Q: An asparagine sits in a loop of 50S ribosomal protein L18 from Flavobacteriales, just ahead of a strand. How does this antibody Fv meet it?

The target is: MKGNNRNIRNMNIPRLSVFRSNKEIYVQIIDDINQITLISYSSIIEKKKNNKKMTKSEMSNIVGKKIAEKMLKLKIKKIFVDIKKYRYKGRIKILIEAIRKNGIKI

The starting design is: VH: QVQLQQSGAELVKPGASVKLSCKASGYTFTDFAMYWVKQRPGQGLEWIGEILLRYNKLNFNEKFKSKATLTVDKSSSTAYMQLSSLTSEDSAVYYCTRRGRDEYWGQGTLVTVSA VL: DIQMTQSPASLSVSVGETVTITCRASENIYNYLAWYQQKQGKSPQLLVYAASNLADGVPSRFSGSGSGTQYSLKINSLQSEDFGSYYCQHKSPGTLTFGGGTKLEIK

Co-folded model of the target and the binder:
């Protein structure tokens, strides 16, 4: 639950935290002031609900869509993206763009 | 400094309801989640539920979903928990707790359910 | 839904000893684990947040460690004021669960 203070940011805006492995992608929406994970979603959870075979890119897009829908239900319309050591490309880019496409200001 | 002041001890009869209060001071009340904990005599801690004030969201331990009602009064910076249909199993100390990197706990309210 | 198994349930130890208390989660909790100390008749106090970070004012003889499903609280060179009960807690989205507690008693 370590807050991300690599930059001086507005802590009132929830933080999107991404974890990626070779097989899976995980996202969390974190309130750093409260030390709360508000919402999470992952490719593992999506696979349990949907047995349709997908590429990793397709899965990243769906995870992004699903986390955005969950954010909107909590009236979260703006986030800070924490991609840690990952580069903004590939599955990370697909995820973030899916979130933006589905109504979240980044 | 942050303080959570809880209401005084309650002696109540089985089947009744009780409403416990937790008055907050020393911080912006609506910026932080408040959660409630039950502790029976000589027993461990049980999380009851929480209000995420910034998001107008309630989360409950399923065990307590029909037992406890969580509300707030923002103008007085006070959180409330109502316990309904009391039984002897509800006899406990109840704490309110403000979340954050620094967690603050109220002093506890003893509820005794006795015929 | 996440089960927390805390062990041991009680310990009888002497001042100056080193103790370790463990907490096992039924699934990965991603280091969202806190440790609390409760002295008799008092409210719990936060010791450790996010598995390994000491809360303000907590003596350095306390340390937290672990990842995944396995977490530990270590108390080096136990002091007389350290006796009481200790609880772990996970803080997953929408739910919080305490471990069963560990009562630390004077031998």
């Amino acid at each position: 639950m370590k807050g991300n203070n690599r930059n001086i940011r507005n802590m009132n805006i929830p933080r999107l935290s991404v974890f990626r492995s070779n097989k899976e992608i995980y996202v969390q929406i974190i309130d750093d002031i409260n030390q709360i994970t508000l919402i999470s979603y992952s490719s593992i959870i999506e696979k349990k609900k949907n047995n349709k075979k997908m590429t990793k890119s397709e899965m990243s897009n769906i995870v992004g869509k699903k986390i955005a829908e969950k954010m909107l239900k909590l009236k979260i319309k703006k986030i800070f993206v924490d991609i840690k050591k990952y580069r903004y490309k590939g599955r990370i880019k697909i995820l973030i763009e899916a979130i933006r496409k589905n109504g979240i200001k980044i | 400094q942050v303080q959570l002041q809880q209401s005084g001890a309650e002696l109540v009869k089985p089947g009744a309801s009780v409403k416990l209060s937790c008055k907050a001071s020393g911080y912006t009340f609506t910026d932080f989640a408040m959660y409630w904990v039950k502790q029976r005599p000589g027993q461990g801690l049980e999380w009851i539920g929480e209000i995420l004030l910034r998001y107008n969201k309630l989360n409950f331990n399923e065990k307590f979903k029909s037992k406890a009602t969580l509300t707030v009064d923002k103008s007085s910076s006070t959180a409330y928990m109502q316990l309904s249909s009391l039984t002897s199993e509800d006899s406990a100390v109840y704490y309110c707790t403000r979340r954050g990197r620094d967690e603050y706990w109220g002093q506890g309210t003893l509820v005794t359910v006795s015929a | 839904d996440i089960q927390m198994t805390q062990s041991p349930a009680s310990l009888s130890v002497s001042v100056g000893e080193t103790v370790t208390i463990t907490c096992r989660a039924s699934e990965n909790i991603y280091n969202y684990l806190a440790w609390y100390q409760q002295k008799q008749g008092k409210s719990p106090q936060l010791l450790v947040y996010a598995a390994s970070n000491l809360a303000d004012g907590v003596p350095s003889r306390f340390s937290g460690s672990g990842s995944g499903t396995q977490y530990s609280l270590k108390i080096n060179s136990l002091q007389s004021e350290d006796f009481g009960s200790y609880y772990c807690q996970h803080k997953s989205p929408g739910t919080l669960t305490f471990g069963g507690g560990t009562k630390l008693e004077i031998k």

A: All structures and binding effects here are computed, not measured. HC and LC mark the binder's heavy and light chains, each numbered sequentially. That asparagine, target Asn34, hydrogen-bonds with the backbones of HC Asp31, Ala33 and Gly100. The light chain lies against nearby strands, around target Tyr26, Gln28 and Thr37.

Q: The first trial swaps LC Tyr32 to Asn in CDR-L1. The tyrosine hydrogen-bonds to target Gln28 and rests against it and Ile30. Does binding rise?

A: Yes, predicted binding rises sharply. Asparagine keeps the bond to target Gln28 and adds one to Thr37, while LC Tyr49 settles against target Gln35. A compact amide probably suits these polar strand residues better than a ring. The swap is carried forward.

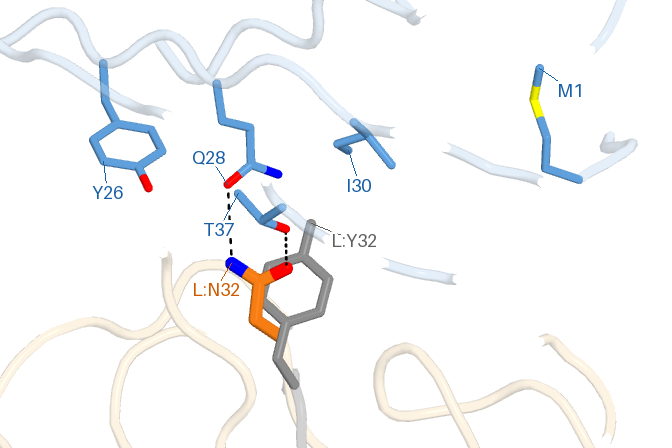
LC Tyr32 (gray) to Asn (orange), with target residues including Gln28, Ile30 and Thr37 in blue. Dashes in these pictures mark polar contacts in a single prediction; a bond that most other predictions lack is treated as absent in the text.

Q: HC Gly100, in CDR-H3, bonds backbone to backbone with target Asn34. Is the binder improved by swapping it to Glu?

A: It appears not; predicted binding worsens greatly. No reliable bound arrangement emerges, so contacts cannot explain the loss. The loop may need glycine's small size or flexibility.

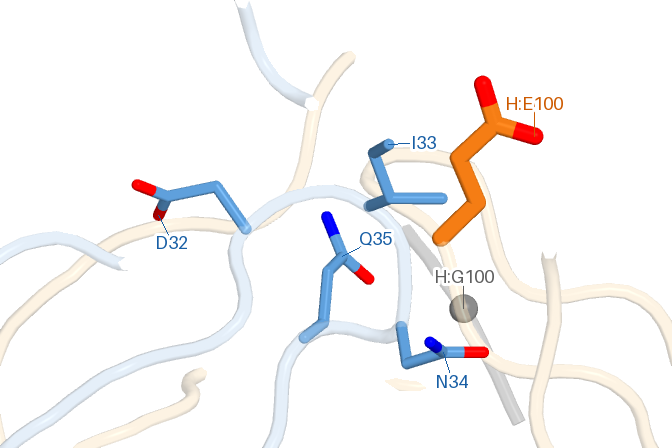
HC Gly100 to Glu, beside target Asp32, Ile33, Asn34 and Gln35.

Q: Do HC Thr30 to Ser and LC Asn32 to Phe together leave binding intact? The threonine has no lasting contact, and the asparagine bonds to target Gln28 and Thr37.

A: No, they severely impair modelled binding. The serine stays clear of the target, and phenylalanine lies against target Gln28 and Ile30 without hydrogen bonds. Losing those bonds is the likely cost, though neither swap is tested alone.

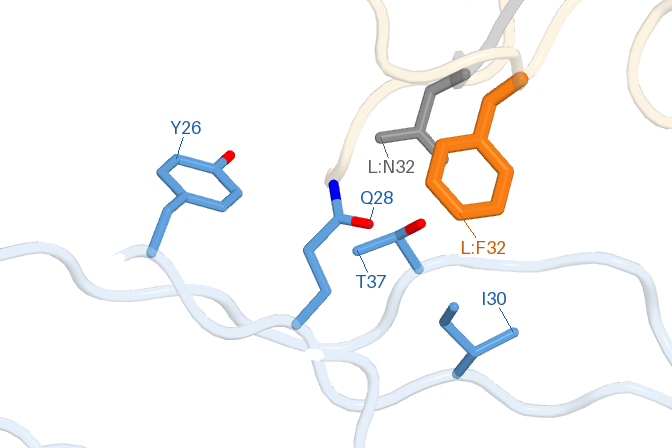
LC Asn32 to Phe, with target Gln28, Ile30 and Thr37.

Q: Should HC Leu52 to Glu with HC Arg99 to Pro count as a gain? Both old side chains touch target Ile36, and the arginine also bonds to the backbone of target Gln35.

A: No, the pair is predicted to lose binding heavily. Glutamate still meets target Ile36, but proline only grazes Asn34 and Ile36. LC Asn32 loses its bond to target Thr37, and LC Tyr49 leaves target Gln35. Either a charge beside a hydrophobic residue or proline's inability to donate a hydrogen bond could be responsible.

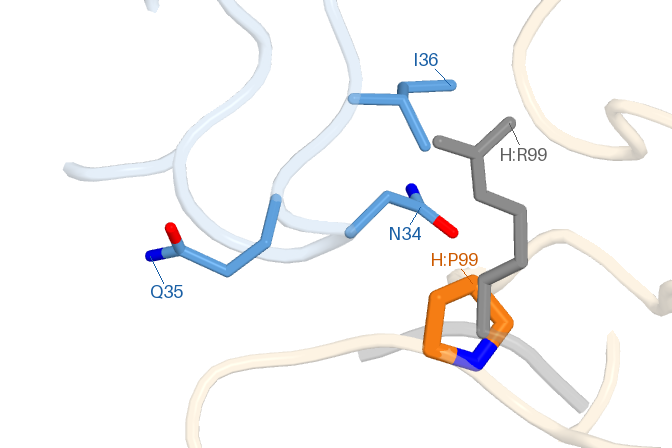
HC Arg99 to Pro, with target Asn34, Gln35 and Ile36.

Q: HC Ala33 bonds through its backbone to target Asn34, and LC Ala50 brushes target Gln35. Does binding rise after HC Ala33 to Ser plus LC Ala50 to Tyr?

A: No, computed binding falls steeply. Serine keeps the backbone bond, tyrosine finds no stable partner, and HC Tyr55 stops packing against target Asp31. Extra bulk may shift the fit, but the blame cannot be assigned to either swap.

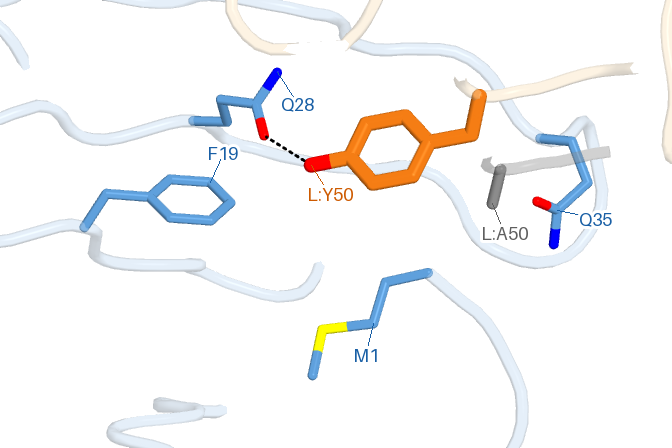
LC Ala50 to Tyr, with target Met1, Phe19, Gln28 and Gln35.

Q: Is the binder improved by HC Ala33 to Asn alone, at that same backbone contact with target Asn34?

A: It appears not; the prediction is far worse and offers no trustworthy pose to inspect. Possibly there is too little room for a larger side chain so near the target loop.

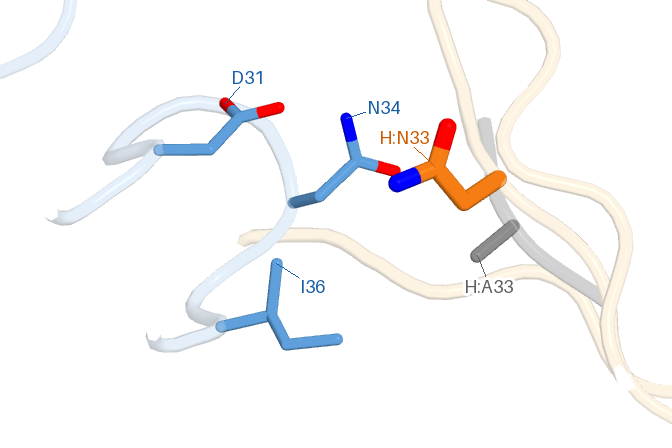
HC Ala33 to Asn, with target Asp31, Asn34 and Ile36.

Q: Do HC Phe32 to Tyr and LC Lys91 to Arg leave binding intact? The CDR-H1 ring rests on target Ile33, while the CDR-L3 lysine skims target Gln35 and Thr37.

A: Yes, and they improve it in the prediction. The new residues make the same contacts as the old, which leaves the gain unexplained and the credit undivided. Both swaps join the best design so far.

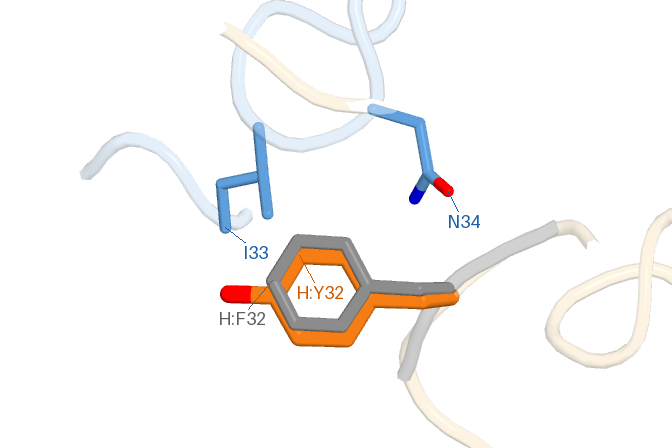
HC Phe32 to Tyr, beside target Ile33 and Asn34.

Q: LC Tyr49 is a framework residue lying against target Gln35. Is LC Tyr49 to Arg a gain-of-binding variant?

A: No, it loses a great deal of predicted binding. Arginine hardly reaches target Gln35. The flat ring probably gives that glutamine a surface that a flexible, charged chain cannot.

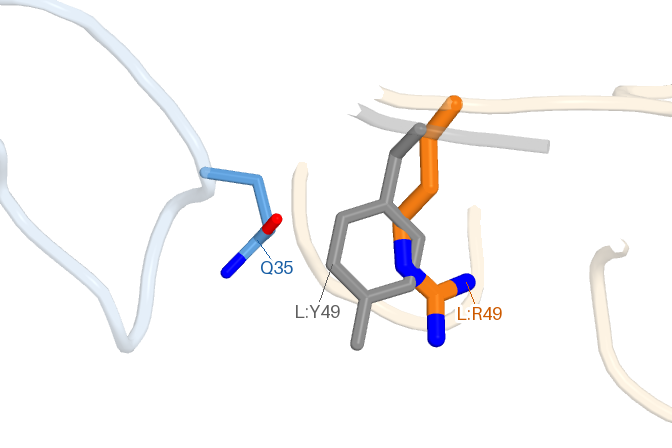
LC Tyr49 to Arg, beside target Gln35.

Q: LC Ser92, in CDR-L3, has no persistent target contact. Does binding rise when it becomes Glu?

A: No, it falls markedly in the model. Glutamate finds no partner either. LC Glu27 gains a salt bridge to target Lys48, and LC Asn32 trades its bond to target Thr37 for one to Tyr26. The added charge may nudge the light chain into a poorer position.

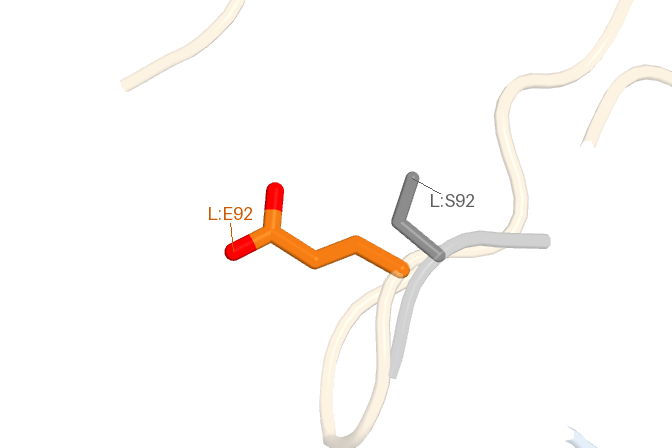
LC Ser92 to Glu, with no target residue near enough to draw.

Q: Is the binder improved by HC Arg99 to Gln, where the arginine bonds to the backbone of target Gln35 and leans on Ile36?

A: It appears not; predicted binding worsens. Glutamine sits against target Asn34 and Ile36 but lacks the backbone bond, perhaps because it is too short.

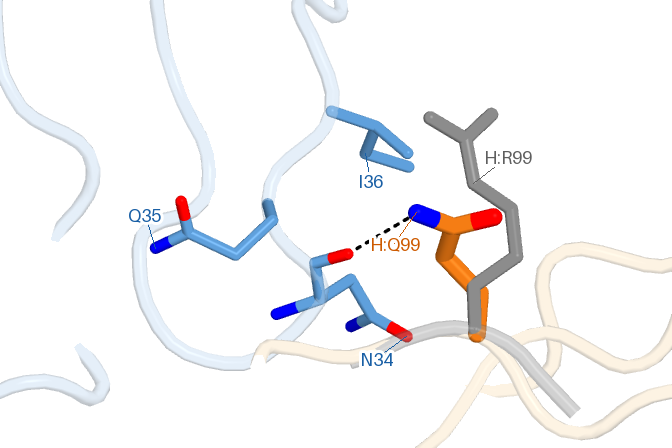
HC Arg99 to Gln, with target Asn34, Gln35 and Ile36.

Q: In the best design so far, LC Tyr30 of CDR-L1 nestles against target Phe19 and Tyr26. Does LC Tyr30 to Ile leave binding intact?

A: No, it is expected to impair binding badly. Isoleucine keeps target Tyr26 but misses Phe19, and LC Asn32 loses its bond to target Gln28. A broad ring seems to span the aromatic patch and steady the binder's loop.

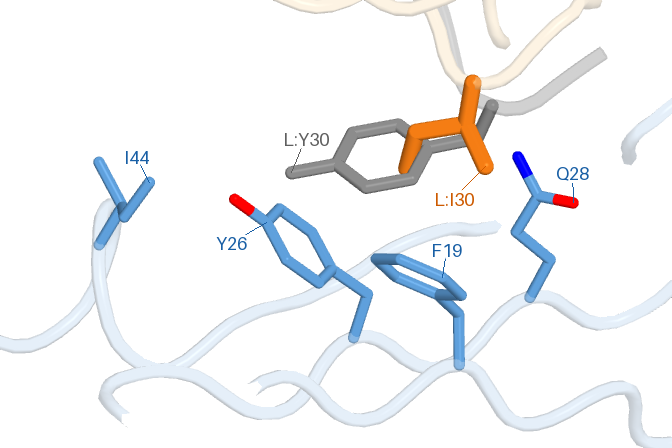
LC Tyr30 to Ile, with target Phe19, Tyr26, Gln28 and Ile44.

Q: HC Tyr55, in CDR-H2, hydrogen-bonds to target Asp31 and fits against it, Leu38 and Ile76. Should HC Tyr55 to His be considered a gain?

A: No, predicted binding is about neutral, and tyrosine stays. Histidine retains the bond to target Asp31 and the contact with Leu38. A smaller polar ring apparently does the essential work without reaching target Ile76.

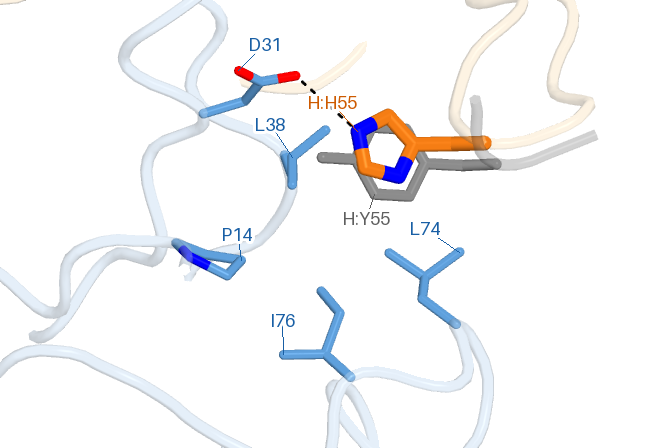
HC Tyr55 to His, with target Asp31, Leu38 and Ile76.

Q: Does binding rise after HC Tyr55 to Asn, replacing that same ring between target Asp31, Leu38 and Ile76?

A: No, modelled binding drops sharply. Asparagine holds no steady contact, and HC Arg54 loses its bond to the backbone of target Asn12. Set beside histidine, this suggests that polarity needs a ring's reach and surface here.

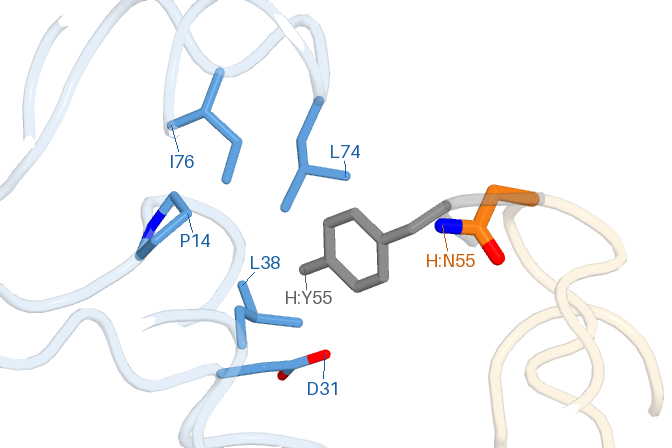
HC Tyr55 to Asn, with target Pro14, Asp31, Leu38 and Ile76.

Q: LC Arg91 makes only glancing contact with target Gln35 and Thr37. Is the binder improved by swapping it to Asn?

A: It appears not; computed binding worsens, even though asparagine adds a hydrogen bond to the backbone of target Thr37. The contacts do not explain this result.

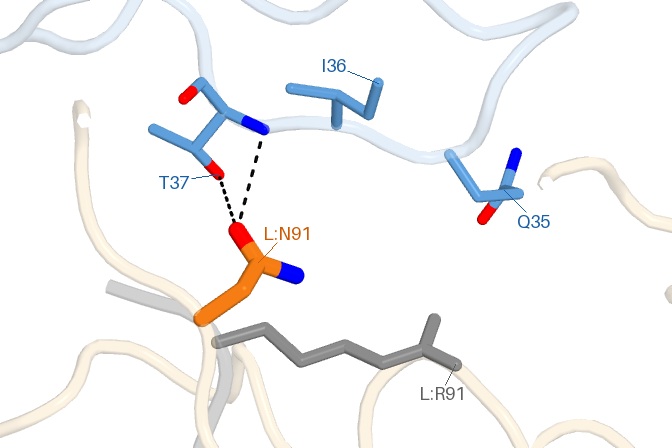
LC Arg91 to Asn, with target Gln35, Ile36 and Thr37.

Q: Do HC Lys57 to Arg and HC Arg99 to Asn leave binding intact? The lysine just reaches target Leu74, and HC Arg99 holds the target's Gln35 backbone and Ile36.

A: No, they impair predicted binding. HC Arg57 rests on target Leu74, HC Asn99 on target Asn34 and Ile36, and LC Arg91 on target Ile36. However, the bond to the target's Gln35 backbone disappears, as do LC Asn32's hydrogen bonds and LC Tyr49's contact. The new packing probably cannot repay those losses, though the swaps' separate effects are unknown.

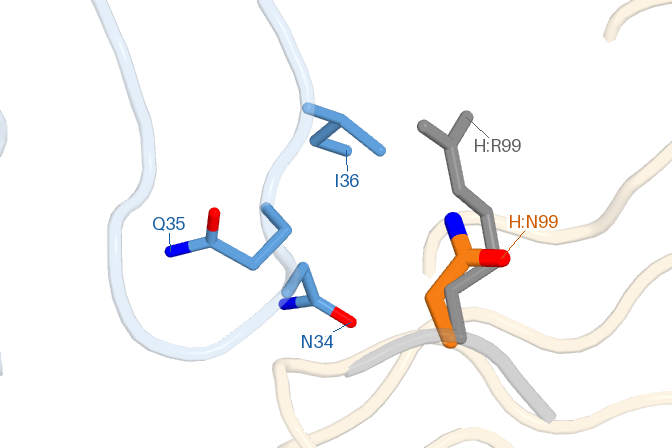
HC Arg99 to Asn, with target Asn34, Gln35 and Ile36.

Q: Should LC Ser92 to Leu be considered a gain-of-binding variant? The serine still has no regular partner on the target.

A: Yes, it gains predicted binding and enters the best design so far. Leucine lightly brushes target Tyr26. An uncharged, hydrophobic side chain may suit that aromatic edge, though so faint a contact is only a partial explanation.

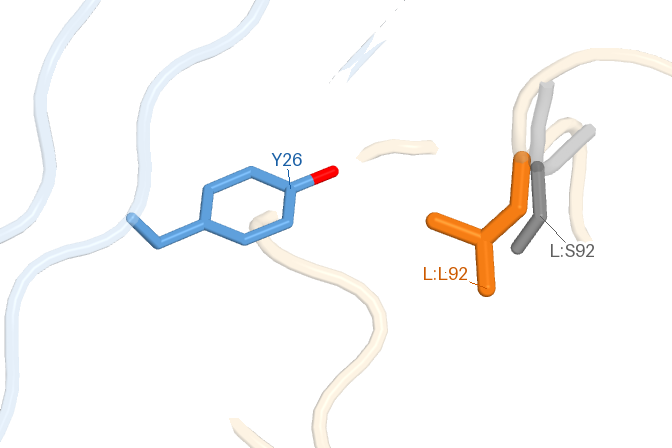
LC Ser92 to Leu, beside target Tyr26.

Q: Does binding rise after HC Gly100 to Gln, at the backbone pairing with target Asn34?

A: No, it falls in the prediction. Glutamine only skims target Ile33, Asn34 and Gln35, and the backbone bond is gone. As with glutamate, a side chain probably hinders the close approach that glycine allows.

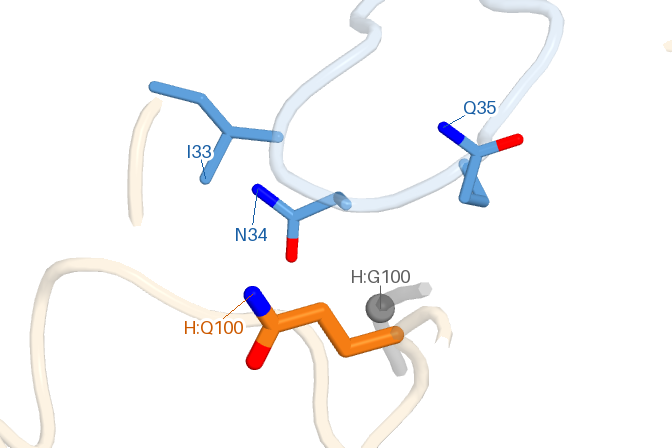
HC Gly100 to Gln, with target Ile33, Asn34 and Gln35.

Q: Which design is best overall?

A: The one carrying HC Phe32 to Tyr, LC Tyr32 to Asn, LC Lys91 to Arg and LC Ser92 to Leu. It is predicted to bind far better than the start, with a confidently modelled interface.

Its sequence is: VH: QVQLQQSGAELVKPGASVKLSCKASGYTFTDYAMYWVKQRPGQGLEWIGEILLRYNKLNFNEKFKSKATLTVDKSSSTAYMQLSSLTSEDSAVYYCTRRGRDEYWGQGTLVTVSA VL: DIQMTQSPASLSVSVGETVTITCRASENIYNNLAWYQQKQGKSPQLLVYAASNLADGVPSRFSGSGSGTQYSLKINSLQSEDFGSYYCQHRLPGTLTFGGGTKLEIK

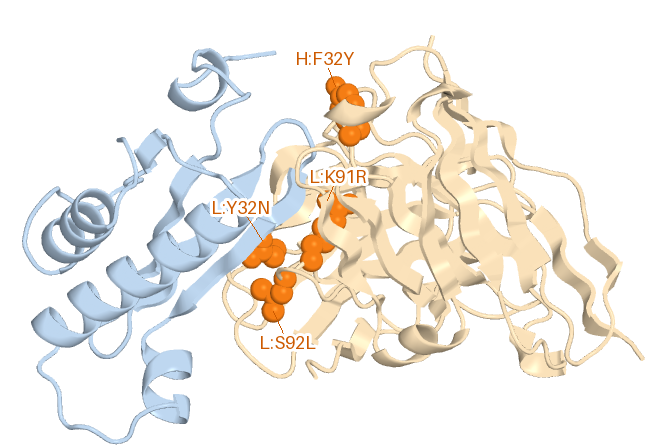
The final complex, with the target pale blue, the binder pale orange and side chains that differ from the start as orange spheres.

Q: What does this target want from a binder?

A: The predictions favor a close backbone fit around target Asn34, made by HC Asp31, a small HC Ala33 and HC Gly100. Alongside, they favor a ring at HC 32 against target Ile33 and a long arginine at HC 99 reaching the backbone of target Gln35. HC Leu52 covers target Ile36, while target Asp31 takes a salt bridge from HC Arg54 and a hydrogen bond from tyrosine or histidine at HC 55.

On the light chain, they favor a short amide at LC 32 for target Gln28 and Thr37, with aromatic rings at LC 30 for target Phe19 and Tyr26 and at LC 49 for target Gln35. LC Pro93 lies along target Thr37 to Ile39. Arginine does better than asparagine at LC 91, and leucine is preferred at LC 92.

They argue against long side chains at HC 100, enlarging HC Ala33, shortening HC Arg99, a bulky ring at LC 32, an acid at LC 92, and removing the rings at HC 55, LC 30 or LC 49.